Scientist: The target is a bacterial lactamase: MTIQWYGHSCFKISTKPEGRGSGEDVVIFTDPYNKEIGMRPPQGRADVVTVSHDHPGHNNAEALRGEAAVLDLPGEYSIKGVSIKGVNSFHDKEEGAERGLNTIFVFESEGIRFCHLGDLATSLDKKQLEEINGVDILAVPVGGPYSLMAKEAKAVVDQIEPKIVLPMHYKTPGNKLKLEDEKKFCKEIGICPREKTPKLILKKKDLESEKIQVFLMEAVNA

The starting minibinder is: MTLLTLNLRVTDPDGEEYYVTRVVDLDEYPGKSVSEVADEQGARLLARAERAGLTVSPEDLTIEVNPDGRPARPDPDSESISLRDN

Modelled complex:
């Protein structure tokens, strides 16, 4: 499984599900953004696009080529040998009354479970934790102001107990959104990587570490 | 990509209604007709929901073909639940 960050909440996940042999990788993009957030939209081919909620920072599926499946609702998905689960959640602390719904997406391929929290705004309840059902790699919003802040993000990491944490949705150069940077979260979790990671290339065996790892991903500039 | 979307309205023991949604890629079922995939996936989803203790009827199952790769629910604001592997 190969993971690249395009900035904000957009990840590119390239995977070869069991039984696909010499075929092209299955490519998933999460929460592709519009140019109005101040960054160049992601480019490339996608087989699947996930959209956690309807916002210009997360909903630009049309930026990508390949007649992708566009998934924006809770449910079970079986697409090109990838198992995908959308879990219902909220983009506020009032059960969606103010800012609406947020879909958490969990991908399973190559024996690896990747969870993207979208713009989750509160801790998870018991039902949501059971539906998520274990996570190897967690993409977690950390920059607020309407999603998890640093302390809340740490609390959600503690609930999920992932092996790898990828902070997202934080202040970066060129992003016009009013976000906090990643440093408060790194302090809360007690892991502050000195260098950014341009790409993760992972196999199931690479996830046998007893200690949680945090990677600050280097954004792929479009 | 052509998707098959199954939406099942379920009622829990407390009388609360939810949707269980399952979406499959029809290209994963070579040699099967759309009707064959729909019947198989529909029967499995009903059986899973019943084993989970939910009240279900075949009349609560809606099946849709999505040739544009964009699955939808009848009410996108309704609550959804996941069934355990079942």
């Amino acid at each position: 499984m190969t993971i690249q960050w395009y900035g904000h909440s957009c990840f590119k996940i390239s995977t070869k599900p069991e039984g696909r042999g010499s075929g092209e990788d299955v490519v998933i993009f999460t929460d592709p953004y519009n140019k109005e957030i101040g960054m160049r939209p992601p480019q490339g081919r996608a087989d699947v696009v996930t959209v956690s909620h309807d916002h210009p920072g997360h909903n630009n599926a049309e930026a990508l080529r390949g007649e992708a499946a566009v998934l924006d609702l809770p449910g079970e998905y079986s697409i090109k040998g990838v198992s995908i689960k959308g879990v219902n959640s909220f983009h506020d602390k009032e059960e969606g009354a103010e800012r609406g719904l947020n879909t958490i997406f969990v991908f399973e391929s190559e024996g690896i479970r990747f969870c993207h929290l979208g713009d989750l705004a509160t801790s998870l309840d018991k039902k949501q934790l059971e539906e998520i059902n274990g996570v190897d790699i967690l993409a977690v919003p950390v920059g607020g102001p309407y999603s998890l802040m640093a302390k809340e993000a740490k609390a959600v990491v503690d609930q999920i107990e992932p092996k790898i944490v990828l902070p997202m949705h934080y202040k970066t150069p060129g992003n016009k959104l009013k976000l906090e940077d990643e440093k408060k979260f790194c302090k809360e979790i007690g892991i502050c990587p000195r260098e950014k990671t341009p790409k993760l290339i992972l196999k199931k065996k690479d996830l046998e570490s007893e200690k949680i790892q945090v990677f600050l991903m280097e954004a792929v500039n479009a | 990509m052509t998707l098959l979307t199954l939406n099942l309205r379920v009622t829990d023991p407390d009388g609360e209604e939810y949707y269980v949604t399952r979406v499959v890629d029809l290209d994963e079922y070579p040699g099967k007709s759309v009707s064959e995939v729909a019947d198989e996936q529909g029967a499995r989803l009903l059986a899973r929901a019943e084993r989970a203790g939910l009240t279900v009827s075949p009349e609560d199952l809606t099946i849709e073909v999505n040739p544009d790769g964009r699955p939808a629910r009848p009410d996108p604001d309704s609550e959804s639940i996941s069934l355990r592997d079942n």

Every structure and outcome here is computed, not measured.

How would binding shift if the binder took on L3V, R70I and P71L?

Colleague: It is predicted to weaken sharply, so the start remains the running best. Binder L3, R70 and P71 rest against target I79, V70 and L71, respectively. The variant cannot be placed reliably, leaving the responsible swap unknown.

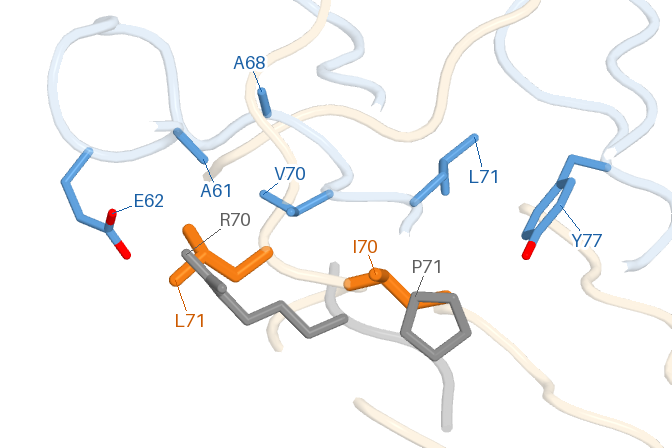
Binder P71L and R70I overlaid on the earlier pose near target V70 and L71, with old side chains gray, new ones orange and target residues blue. These views use one predicted model apiece and draw its polar contacts as dashes; the text goes by what most predictions agree on, which may be fewer bonds.

Scientist: Do L3Q and R73Y leave binding unchanged?

Colleague: No, predicted binding falls steeply, and both are dropped. Glutamine puts a polar group where binder L3 meets target I79, while binder R73 only grazes target L73 and P74. Losing a hydrophobic contact could hurt, but no dependable structure emerges to confirm it.

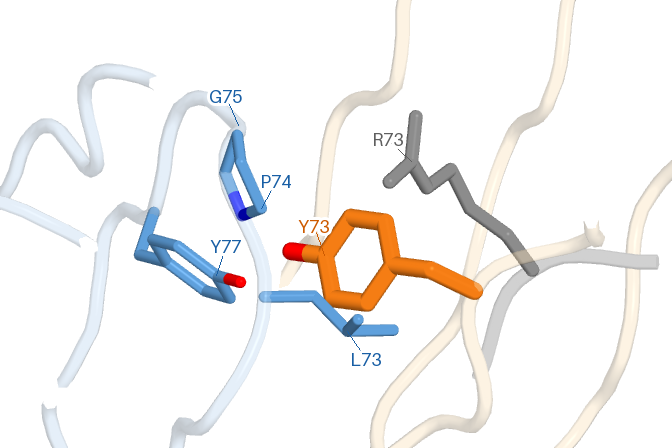
Binder R73Y overlaid on the earlier pose near target L73, P74 and Y77.

Scientist: With D25N and R70K, would the complex be more or less stable?

Colleague: Less stable, by prediction, so neither stays. Binder N25 keeps the backbone hydrogen bond to target S78 but loses contact with I79. Binder K70 still meets target V70, while binder M1 leaves target K80. The reduced packing may explain the decline.

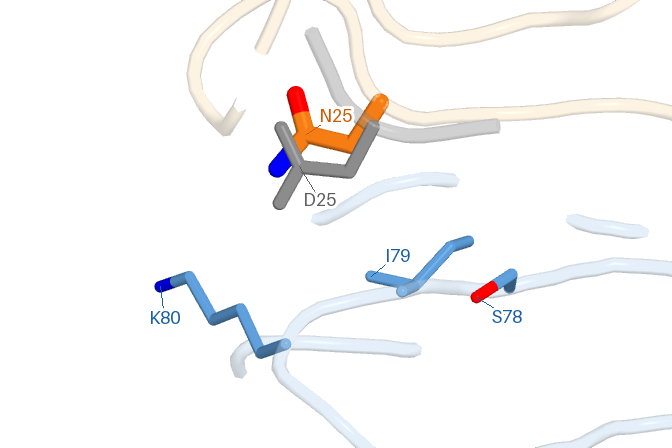
Binder D25N beside target S78, I79 and K80.

Scientist: How would binding shift with T21I and P76R?

Colleague: It is predicted to stay about level, and neither is kept. Binder I21 retains its backbone bond to target E76 and adds contact with L73, while binder R76 finds no steady partner. Gains elsewhere, including a salt bridge from binder R73 to target D72, may be offset by lost hydrogen bonds to target E67 and E131.

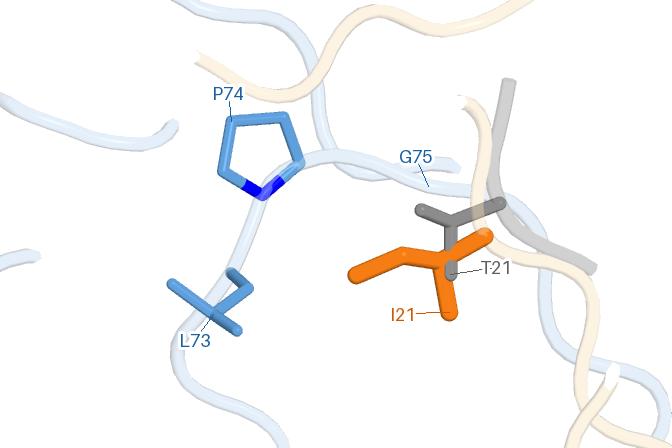
Binder T21I beside target L73, P74 and G75.

Scientist: Do E28Q and S82T leave binding unchanged?

Colleague: No, predicted binding goes up, making this the running best. Binder Q28 still lies against target I79 and K80 and bonds to the G81 backbone, but trades its K80 hydrogen bond for bonds to the S78 backbone and side chain. Unlike glutamate, its amide can donate hydrogen bonds. Binder T82 keeps its bonds to target E131 and adds contact with G75. Meanwhile, binder D25 bonds to the target K80 backbone, and binder L3 moves from target I79 to A69. Either swap could be responsible.

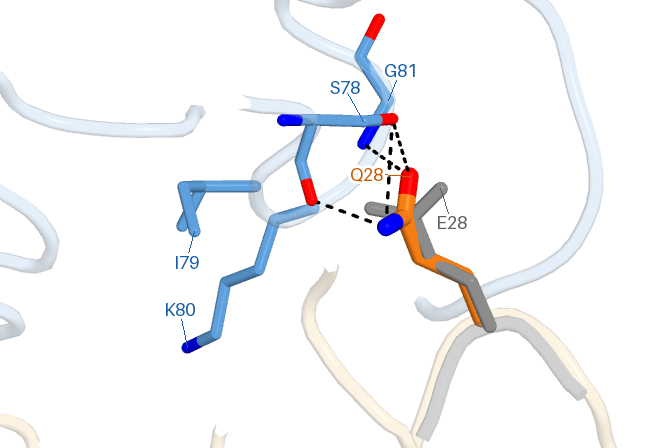
Binder E28Q beside target S78, I79, K80 and G81.

Scientist: Would D25N, P74L and E79N make the complex more or less stable?

Colleague: Much less stable in the prediction, so all are discarded. Binder D25 engages target S78, I79 and K80, whereas binder P74 and E79 make little contact. D25N has now appeared in two setbacks, but never alone, and this variant's placement is uncertain.

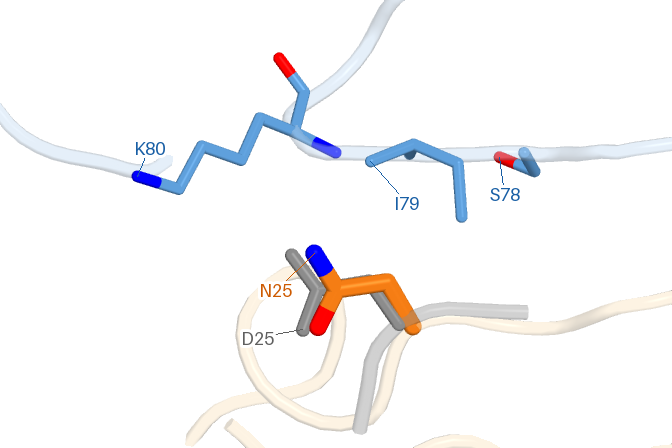
Binder D25N overlaid on the earlier pose near target S78, I79 and K80.

Scientist: What would M1F, V23I and L83Y do to binding?

Colleague: They are expected to weaken it greatly, so the running best stands. Binder M1 nestles against target A69, I79 and K80. Binder V23 pairs its backbone with target E76 and S78 and touches Y77, while binder L83 is peripheral. The larger side chains may not fit, though there is no trustworthy arrangement to inspect.

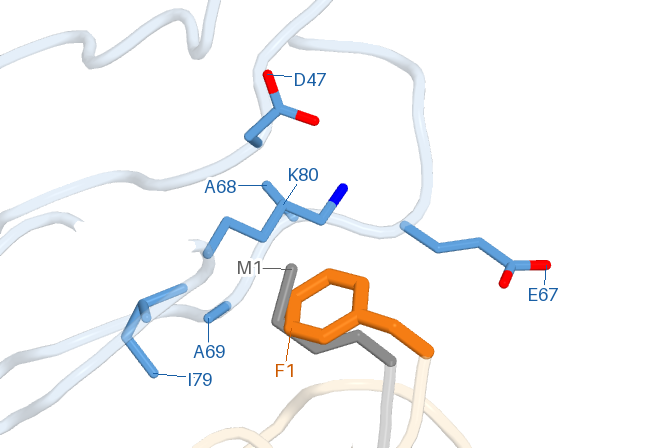
Binder M1F near target E67, A69, I79 and K80.

Scientist: Is binding unchanged by V23K, T82H and R84N?

Colleague: No, computed binding drops heavily, and none is retained. Lysine brings charge to binder V23's site against target Y77, and histidine adds bulk beside target K85 and E131. Binder R84 only skims target N133. With no reliable placement, the cause stays unresolved.

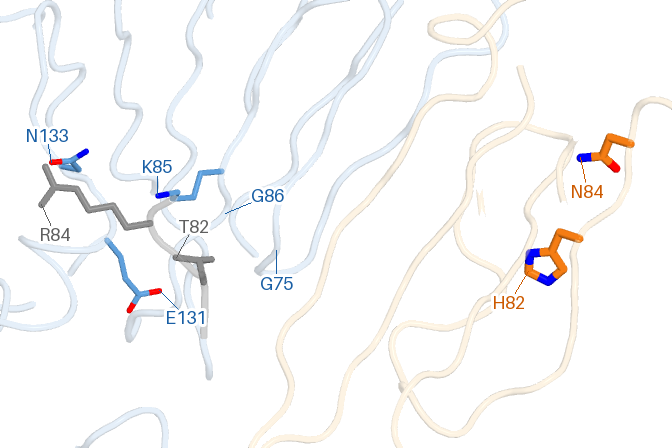
Binder T82H and R84N overlaid on the earlier pose near target K85, E131 and N133.

Scientist: If N7L, S80P and R84P went in, would the complex be more or less stable?

Colleague: More stable, as modelled, and this becomes the running best. Binder P80 keeps serine's contact with target P74 and also reaches N88. Binder L7 and P84 have no steady target partner. Binder T82 now leans against target E131 but loses its backbone bond there and its G75 contact, and binder I81 slips from target K127. The prolines may stiffen the loop, but this round isolates no swap.

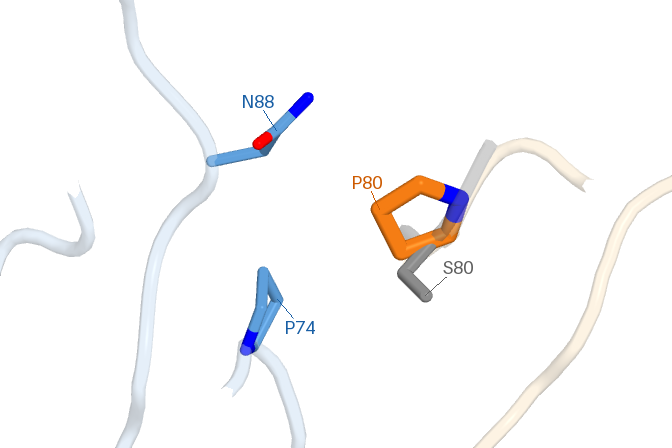
Binder S80P beside target P74 and N88.

Scientist: How would binding respond to D25E and P71E?

Colleague: It is predicted to weaken markedly, so both are rejected. Binder E25 preserves aspartate's contacts. Where binder P71 made only glancing contact, E71 meets target L73 and hydrogen-bonds to Y77, but sits near negatively charged D72. Repulsion may outweigh those gains, and binder M1 and L3 also lose contacts.

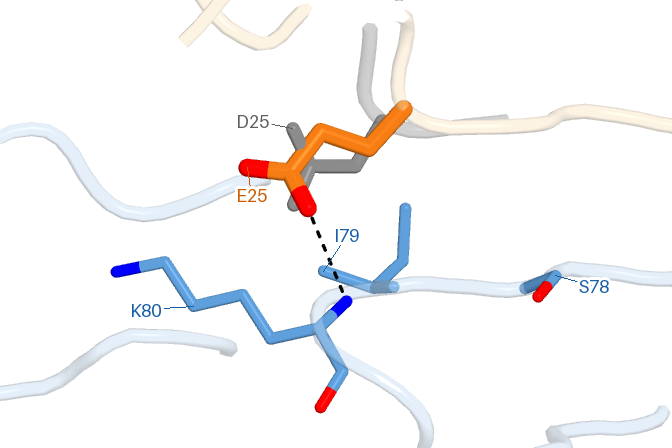
Binder D25E beside target S78, I79 and K80.

Scientist: Do L3Y and I81A leave binding as it is?

Colleague: No, modelled binding is far weaker, and the running best holds. Tyrosine may be too large where binder L3 meets target A69, while alanine trims a residue that only brushes target K127. That remains a guess, because the variant has no convincing bound structure.

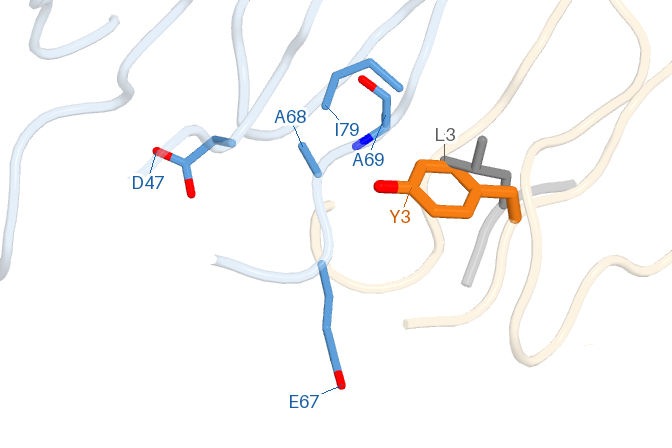
Binder L3Y overlaid on the earlier pose near target A69 and I79.

Scientist: Would R48Q, R70F and R73E raise or lower the complex's stability?

Colleague: They lower predicted stability greatly, so none survives. In the running best, binder R48, R70 and R73 form salt bridges with target E76, E62 and D72, respectively. Removing those positive charges and adding a negative one plausibly suits this acidic surface poorly, although the new contacts cannot be trusted.

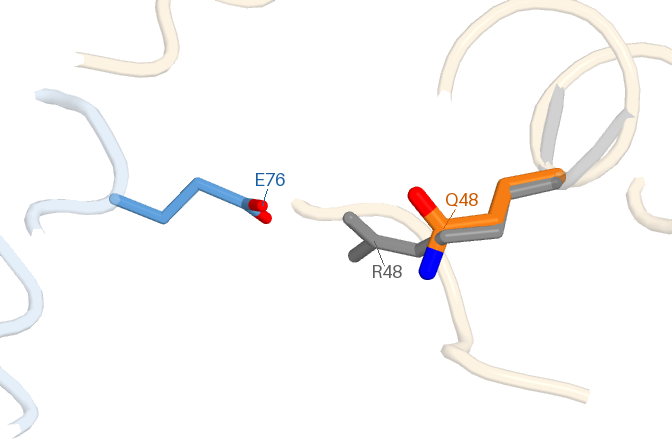
Binder R48Q overlaid on the earlier pose near target E76.

Scientist: How would binding shift with R22K and T82I?

Colleague: Hardly at all, by prediction, so the running best is unchanged. Binder K22 preserves the salt bridge to target E76. Binder I82 keeps contact with target K85 and E131, adds G75 and E76, and regains the backbone bond to E131. Those extra contacts bring no clear benefit to the pair.

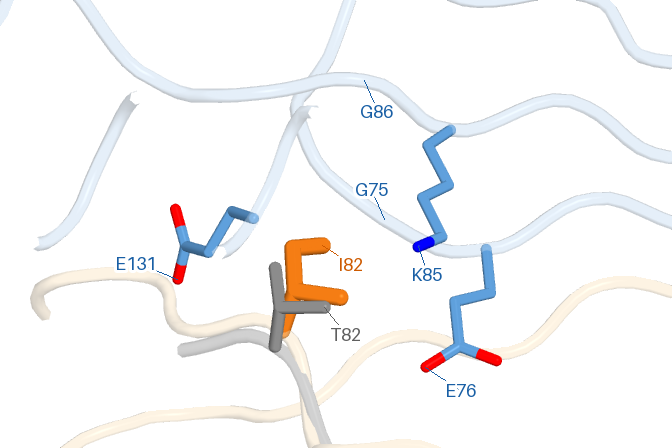
Binder T82I near target G75, E76, K85 and E131.

Scientist: Do R22L and R73Q leave binding unchanged?

Colleague: No, predicted binding goes far down, and both are set aside. Binder L22 still touches target E76, and binder Q73 still touches target L73, but the salt bridges to target E76 and D72 vanish. Since the round with K22 holds level, charge seems to matter, though the two losses cannot be separated.

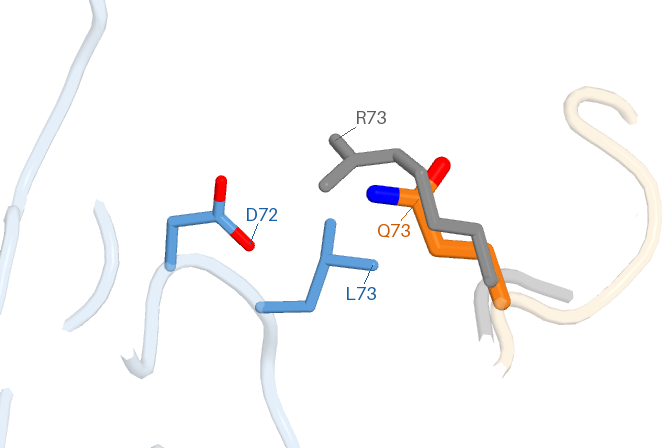
Binder R73Q beside target D72 and L73.

Scientist: With M1F, R22K and Q28T, is the complex more or less stable?

Colleague: Far less stable, as computed, so none carries forward. Binder F1 loses contact with target D47 and the backbone bond to E67. Binder T28, shorter than glutamine, loses its hydrogen bonds and touches only target K80. Binder G69 and R70 also let go of target V70. Binder K22 keeps its salt bridge, making the other swaps likelier causes.

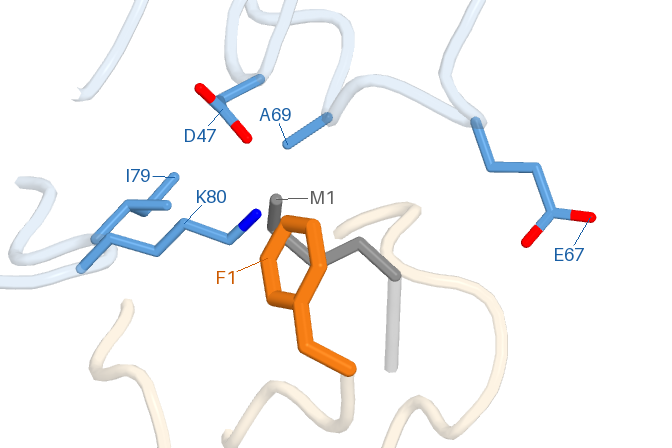
Binder M1F near target D47, E67, A69, I79 and K80.

Scientist: How would R48H and G69Y shift binding?

Colleague: They are predicted to weaken it severely, and neither is adopted. Binder H48 loses the salt bridge to target E76, binder Y69 loses glycine's backbone bond to target V70, and the binder shifts position. Histidine is shorter and mostly neutral, and tyrosine may disfavor a loop shape that glycine allows.

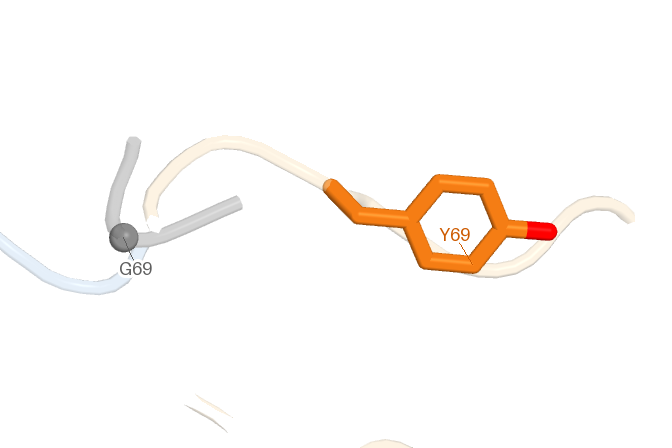
Binder G69Y with the old binder overlaid on the new pose, and no target residue near enough to draw.

Scientist: Which design is best overall?

Colleague: The one carrying N7L, E28Q, S80P, S82T and R84P, predicted to bind far better than the start: MTLLTLLLRVTDPDGEEYYVTRVVDLDQYPGKSVSEVADEQGARLLARAERAGLTVSPEDLTIEVNPDGRPARPDPDSEPITLPDN

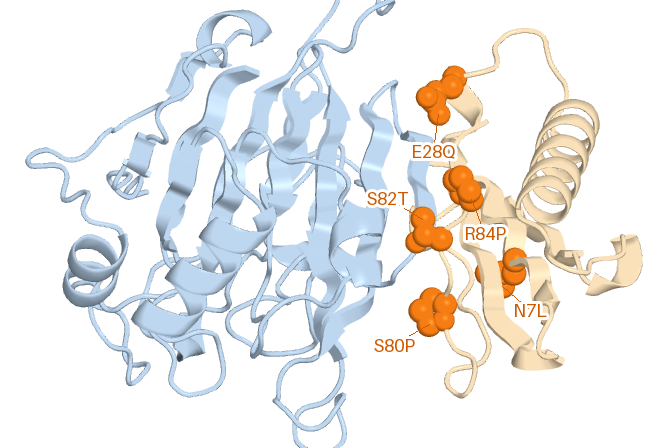
The final complex, with the target pale blue, the binder pale orange and side chains that differ from the start as orange spheres.

Scientist: What does this target want from a binder?

Colleague: The predictions favor a binder strand whose T21, V23 and D25 pair backbones with target E76 and S78, supported by binder G69 bonding to target V70. They favor positive side chains at binder 22, 48, 70 and 73, facing target E76, E62 and D72, and flexible hydrophobic M1 and L3 near target A69. The improved designs place an amide at binder 28 beside target S78, proline at binder 80 against target P74 and N88, and threonine at binder 82, where isoleucine also seems tolerated.

They disfavor removing the salt bridges, placing an acid near target D72, shortening binder Q28, and putting aromatic rings at binder 1, 3 or 69. Every swap comes with others, so each of these preferences is an inference.